# Side-chain swaps in a minibinder against a putative phosphoglycerate mutase

The target was a putative phosphoglycerate mutase from Actinomycetes.

Target sequence: MTALLLVRHGSTPWTAERRLQGRTDIDLNEKGRADALALRAAIDAWAPATVVTSPLLRARSTAAALSDLEQVVDERWAEATLGEWEGRLPAEIGPDYAEWRAGRLVPPGGEPSPVLRARVEGAVNDAARRPGPVLVVTHGGTIRAVLARYVGLTADVIEPVAAPSLTAIDVQPEGAARLVTFNVAR

Starting binder sequence: QNLDPIPIKGVSTEADLRAEVERRAKAIAEKVKASGEPRKANMLLEDDDGKRYYLIIYNAVKKKGYIEVNTAFFEQNPSGKYGLLFVGTYNIPL

This is the structural model for those sequences.
């Protein structure tokens, strides 16, 4: 059993504007940096032995605020590519946004949900084999995929996790997981 | 997910809520004993004539000598979204 400490990166300018970010490599705004530092005490309480990050700058900058440990970059923790939707508001996209959230539509130039789920499953398996607790700094989309796959928690009724926030799970050898805490922002 | 609420009554304390969760965990463990297959279940509970809603997530798996049922229990806040109230693990003997 390995504790995974899943952290959504801190706020960026597009988080503040509520724009879809995907693989566009925007870094934290000032609030995002401050909030990441404010989350550090909650992370320290877990005493993580390993830090794994998404390759995206906003995740790496958040991880740097949370721990002095060397970051292990794993590409599979990157946010879903959203293609032509990157930089746009959900309202500008319209009803197709809800269809994508339901798994029935792929954004033009975007990543299909089954592809995201498969790479996230591989990333979880590898993280669970590292010396734990494992701090994983990543994105809303990947955290939702983990919760759905391992905990059975669907995102349609639960508040989106905050930017930043800690959600902790215990991953078991059989591939099941136990939710320990959810969406802790401070 | 399109869940029909299951009514509950007389549940006013965290101890009452935990007892309700445990009772349902035992029922899910019986299904795993019968099938031998892991089981995930989501249940929407309604209390006080629709004034309070709870969401329970169950993950049940057969272990050596028992069924392990992992639970997460959420309460609806005033915004209509669900926040975690507690988690639990129930080991139900075979």
């Amino acid at each position: 059993m390995t504790a995974l400490l899943l952290v959504r990166h801190g706020s960026t300018p597009w988080t503040a504007e509520r724009r879809l970010q995907g693989r566009t490599d925007i870094d934290l705004n000032e609030k995002g940096r401050a909030d990441a530092l404010a989350l550090r005490a909650a992370i320290d309480a877990w005493a993580p032995a390993t830090v794994v990050t998404s390759p995206l700058l906003r995740a790496r900058s958040t991880a740097a605020a949370l721990s002095d440990l060397e970051q292990v970059v794993d590409e599979r923790w990157a946010e879903a590519t959203l293609g032509e939707w990157e930089g746009r508001l959900p309202a500008e996209i319209g009803p197709d946004y809800a269809e994508w959230r339901a798994g029935r539509l792929v954004p033009p130039g975007g990543e299909p949900s089954p592809v995201l789920r498969a790479r996230v499953e591989g990333a979880v398996n590898d993280a669970a084999r590292r010396p734990g607790p494992v701090l994983v700094v990543t994105h809303g989309g990947t955290i939702r995929a983990v919760l759905a796959r391992y905990v059975g928690l669907t995102a349609d009724v639960i508040e989106p996790v905050a930017a930043p926030s800690l959600t902790a799970i215990d991953v078991q050898p059989e591939g099941a997981a136990r939710l320990v805490t959810f969406n802790v922002a401070r | 997910q399109n869940l029909d609420p299951i009514p509950i009554k007389g549940v006013s304390t965290e101890a009452d809520l935990r007892a309700e969760v445990e009772r349902r965990a035992k029922a899910i463990a019986e299904k795993v004993k019968a099938s031998g297959e892991p089981r995930k279940a989501n249940m929407l509970l309604e209390d006080d004539d629709g004034k309070r809603y709870y969401l329970i997530i169950y993950n049940a798996v057969k272990k050596k000598g028992y069924i392990e049922v992992n639970t997460a229990f959420f309460e609806q806040n005033p915004s209509g979204k669900y926040g975690l109230l507690f988690v639990g693990t129930y080991n139900i003997p075979l």

All structures and binding effects described here were predicted by computation, and none was measured in an experiment.

## Round 1: Y82I

In the starting design, Y82 on the binder's fourth strand rested against target V157 and I158. For binding to the target, Y82I was predicted to be strongly detrimental. The variant could not be placed reliably, so its contacts were unknown. A short, branched side chain may have been unable to cover the nonpolar surface that the ring had reached.

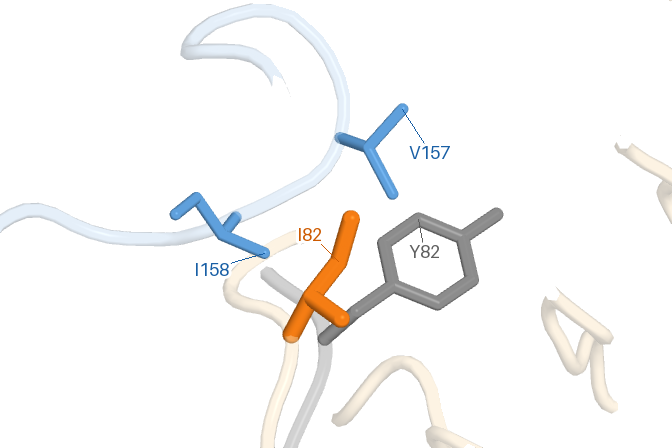
Y82I beside target V157 and I158, with the old side chain gray, the new one orange and target residues blue. Here and below, any dashes link polar atoms that lie close in one sampled model; the text goes by what most predictions agree on, which may be fewer bonds.

## Round 2: Y82L

Leucine replaced the same tyrosine next to target V157 and I158. Carrying Y82L, the binder was expected to attach less firmly than the starting design. Its position on the target was again uncertain. Leucine cost less than isoleucine, but the two losses suggested that hydrophobicity alone did not substitute for tyrosine's ring or hydroxyl.

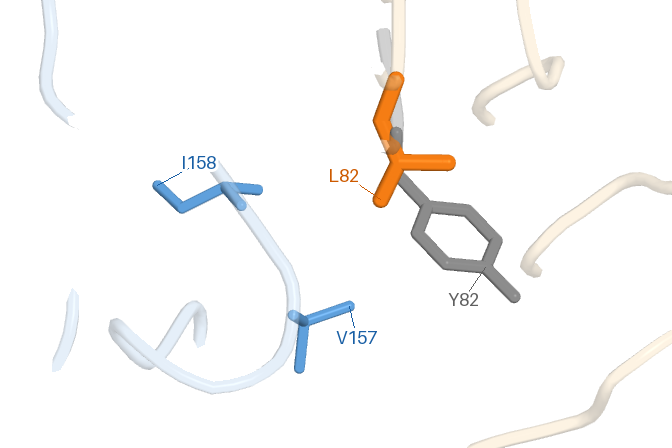
Y82L with target V157 and I158.

## Round 3: N70Q

N70, on the binder's third strand, lay against target R178, and this swap lengthened it by one methylene while keeping the amide. N70Q probably left the binder holding the target less tightly, according to the prediction. No dependable arrangement of the complex emerged, so contacts could not explain the loss.

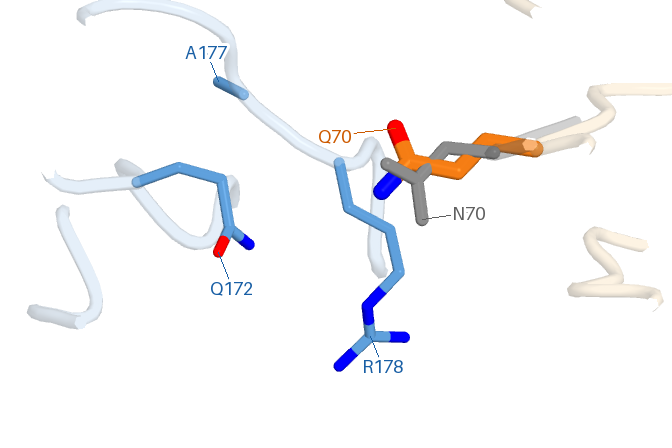
N70Q with target Q172, A177 and R178.

## Round 4: K81T

Binder K81, on the fourth strand, leaned against target E159 before being shortened to threonine. The computed effect of K81T on binding was highly detrimental. The variant had no trustworthy placement. Threonine lacks both the reach and the positive charge of lysine, and either might have mattered beside an acidic target residue.

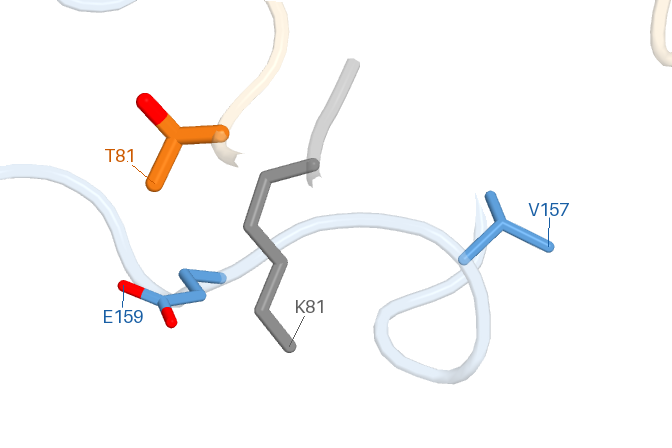
K81T with target V157 and E159.

## Round 5: N42Y

N42, on the binder's first strand, only grazed target G152. With N42Y, the binder was predicted to attach about as firmly as before, and the starting design remained the running best. The tyrosine settled against target G152 and hydrogen-bonded to its backbone, while binder E68 lost its hydrogen bond to target Q172. The gain and the loss may have offset each other.

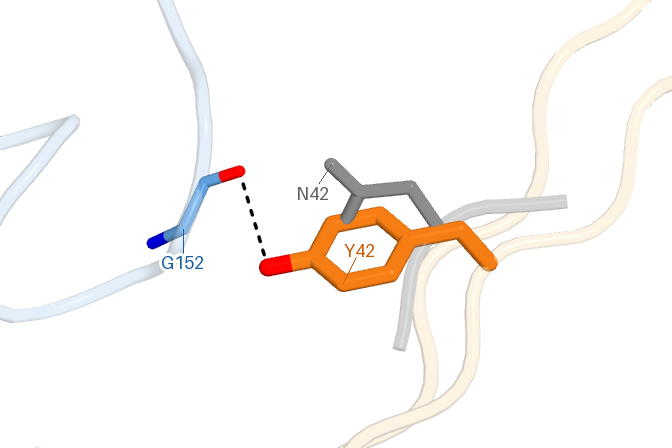
N42Y with target G152.

## Round 6: N70H

This swap put an imidazole ring in place of the binder amide that touched target R178. In the prediction, N70H left the binder gripping the target far more tightly, and the variant became the running best.

H70 still lay against target R178, but the binder shifted on the target. Binder Y54, I56 and Y58 gained contact with target V157, L153 and V151, respectively. Binder I57 left target L153, binder N59 lost its hydrogen bond to the backbone of target V151, and binder K63 lost its salt bridge to target E174. The benefit plausibly came from reseating the second strand on nonpolar target residues, although the contacts did not show why histidine favored that shift.

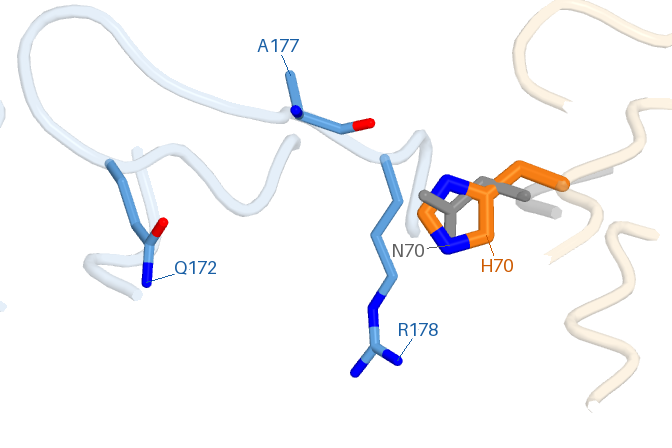
N70H with target Q172, A177 and R178.

## Round 7: H70D

Binder H70, resting on target R178, was next exchanged for aspartate. For binding, H70D was computed to be beneficial, and it was carried forward as the running best.

D70 formed a salt bridge with target R178, as did binder E68. Binder I56 gained contact with target G152, the hydrogen bond from binder K81 moved from the backbone of target D156 to that of A155, and binder L84 lost contact with target L179. A short acidic side chain likely complemented the arginine better than histidine or either amide, though the accompanying adjustments may also have contributed.

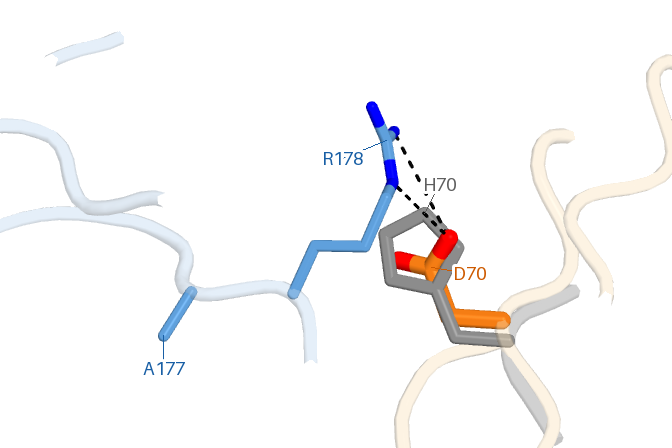
H70D with target A177 and R178.

## Round 8: Y58F

Y58, on the binder's second strand, sat against target V151 and R178 and hydrogen-bonded to the backbone of target L179. The swap removed only its hydroxyl. Carrying Y58F, the binder was expected to attach far less firmly than the running best.

F58 touched target V151, A177, R178 and L179 but made no hydrogen bond. Binder E68 also lost its salt bridge, and binder V87 lost contact with target L179. Because the ring stayed in contact, the hydroxyl appeared to be what anchored this part of the binder to the target strand.

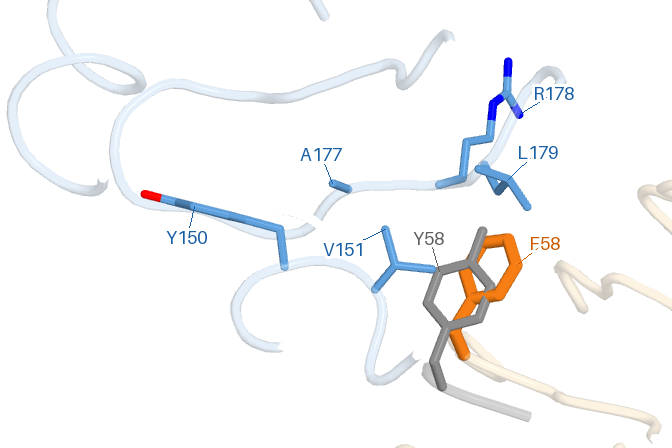
Y58F with target Y150, V151, A177, R178 and L179.

## Round 9: I56F

Binder I56 covered G152 and L153 in a target loop and was enlarged to phenylalanine. As modelled, I56F left binding about as tight as before, and it was not retained. F56 touched the same target residues. Binder Y54 gained contact with target A155 and I158, while binder K81 stopped resting on target D156 and I158 and switched its hydrogen bond to the D156 backbone. The site seemed to accept either hydrophobic shape.

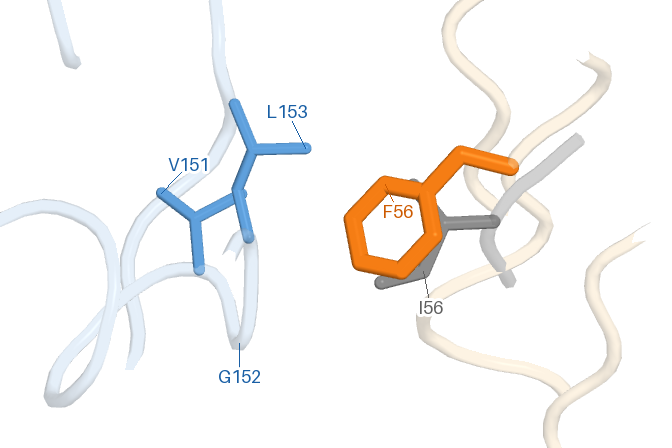
I56F with target V151, G152 and L153.

## Round 10: E68V

E68, on the binder's third strand, formed a salt bridge with target R178 and was replaced by a small nonpolar residue. E68V was predicted to be roughly neutral for binding, and the running best was unchanged. Valine made only slight contact with the arginine. The bridge from position 68 thus appeared dispensable, perhaps because binder D70 already offered a counter-charge.

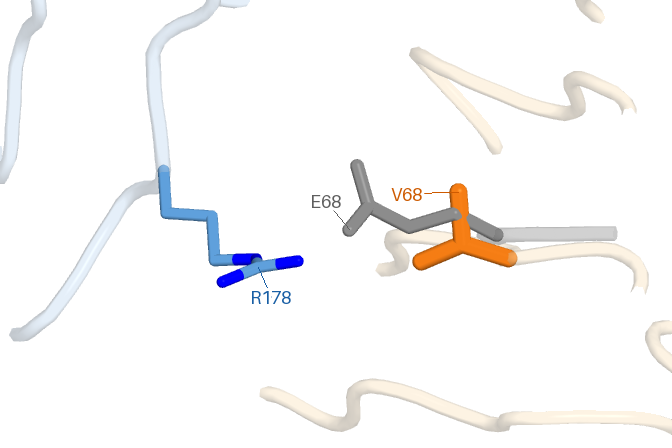
E68V with target R178.

## Round 11: L84K

Binder L84, on the fourth strand, nestled against target T181 and F182. With L84K, the binder was predicted to hold the target much less firmly. The lysine gave up those contacts and merely brushed target E159. Its flexible, charged side chain was presumably a poor replacement for leucine beside the target's aromatic ring, and no salt bridge formed in compensation.

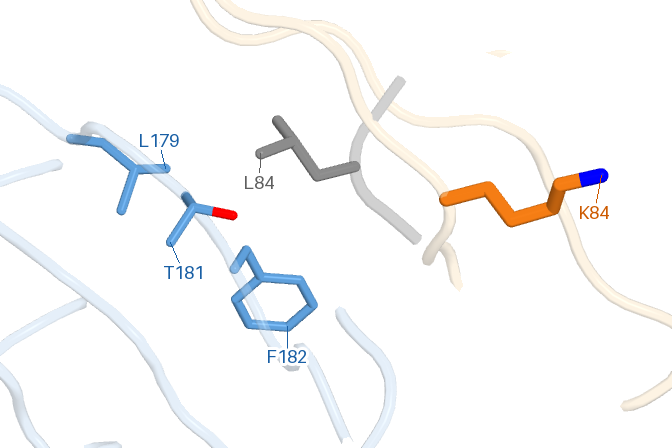
L84K with target L179, T181 and F182.

## Round 12: E68Y

This swap placed tyrosine where binder E68 had paired with target R178. E68Y probably left binding about as tight, by the prediction, and was not carried forward. Y68 scarcely reached the arginine, binder D70 lost its own salt bridge, and binder N59 gained a hydrogen bond to the backbone of target A177. Either that bond compensated, or the salt bridges contributed less than round 7 had suggested.

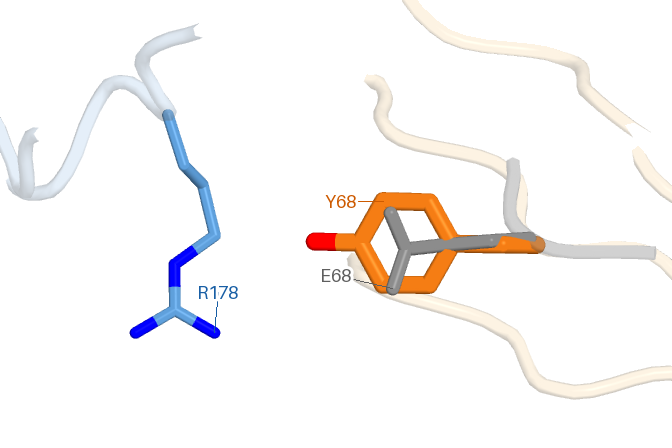
E68Y with target R178.

## Round 13: G83D

Binder G83, on the fourth strand, had only glancing contact with target E159 and F182. For binding to the target, G83D was modelled as detrimental.

D83 found no stable partner on the target. Binder N77 lost its hydrogen bond to target E159, binder Y82 lost its backbone pairing with that residue, and binder I56 left target L153. New contacts arose between binder S79 and target E159 and between binder K81 and target V157. Added bulk, or a negative charge near the target glutamate, may have disturbed the backbone pairing.

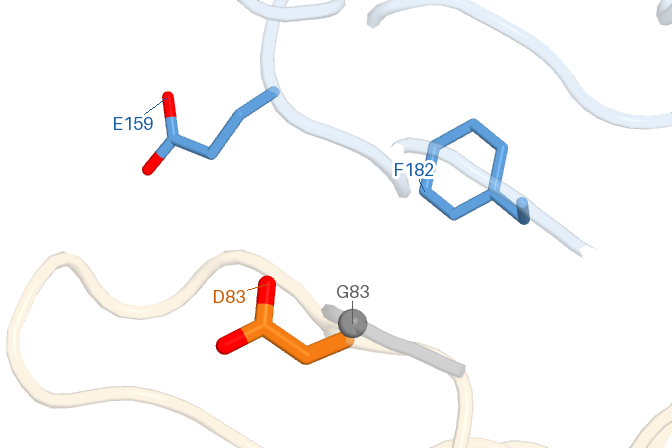
G83D with target E159 and F182.

## Round 14: Y58W

Tryptophan replaced binder Y58, which touched target V151 and R178 and hydrogen-bonded to the backbone of target L179. Carrying Y58W, the binder was computed to attach much less firmly.

W58 lay against all three residues but hydrogen-bonded to the backbone of target A177 instead. Binder I56 lost contact with target G152, and binder K81 rearranged along the target loop. Together with Y58F, this suggested that the site depended on the exact position of the tyrosine hydroxyl, which a larger ring with a different donor did not reproduce.

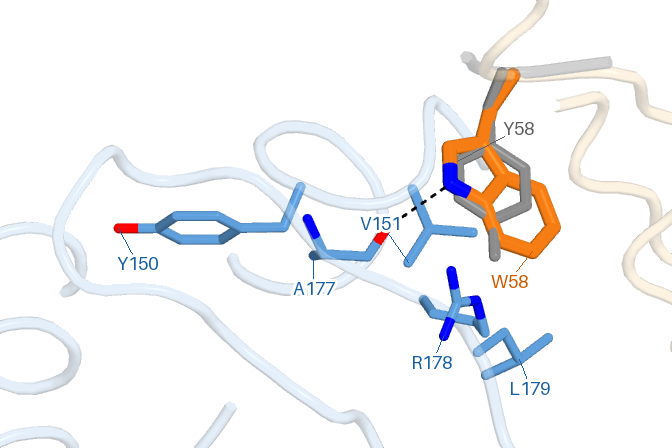
Y58W with target Y150, V151, A177, R178 and L179.

## Round 15: L84I

Binder L84, in contact with target T181 and F182, was exchanged for its isomer isoleucine. L84I was expected to leave the binder less tightly bound. I84 kept contact with target F182 but not T181, while binder I56 left target G152 and binder K81 shifted its hydrogen bond from target A155 to D156. Branching closer to the backbone probably shortened the side chain's reach. The loss was smaller than with lysine, consistent with part of the nonpolar contact surviving.

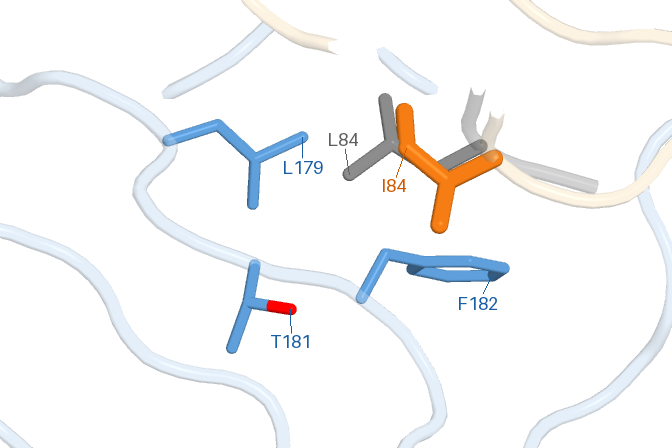
L84I with target L179, T181 and F182.

## The final design: N70D

The best design overall came from round 7. It differed from the start only by N70D, reached through histidine. It was predicted to bind far better than the starting design, and its interface was modelled with confidence.

Final binder sequence: QNLDPIPIKGVSTEADLRAEVERRAKAIAEKVKASGEPRKANMLLEDDDGKRYYLIIYNAVKKKGYIEVDTAFFEQNPSGKYGLLFVGTYNIPL

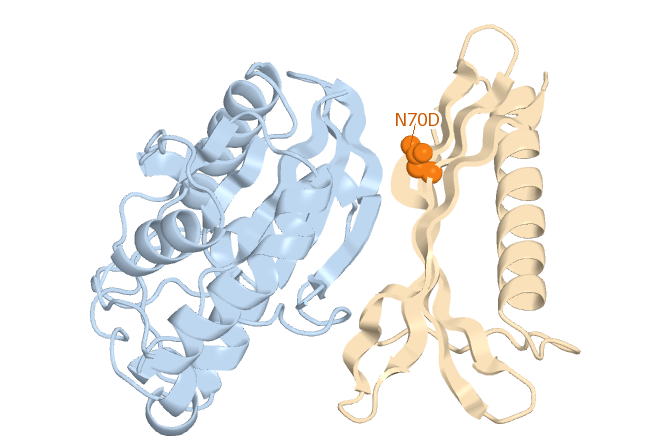
The whole final complex, with the target pale blue, the binder pale orange and the N70D side chain as orange spheres.

## What the predictions favored

The predictions favored a binder that covered the target's nonpolar residues and hydrogen-bonded to its backbone. Tyrosine was preferred at binder position 58, where it reached the backbone of target L179. It was also preferred, in the starting design, at position 82, whose backbone paired with target V157 and E159 in the final complex. Leucine suited binder position 84 against target T181 and F182, lysine suited position 81 along the target loop, and glycine fared better than aspartate at position 83. Facing target R178, binder position 70 did best with aspartate, followed by histidine. Binder Y54, F74, N77, V87 and T89 also contacted the target but were never varied.

Binder positions 42, 56 and 68 tolerated the swaps tried without a predicted gain. The predictions argued against removing or relocating the hydrogen-bond donor at 58, lengthening the amide at 70, shortening 81 to threonine, making 82 aliphatic, placing an acid at 83, and introducing lysine or beta-branched isoleucine at 84.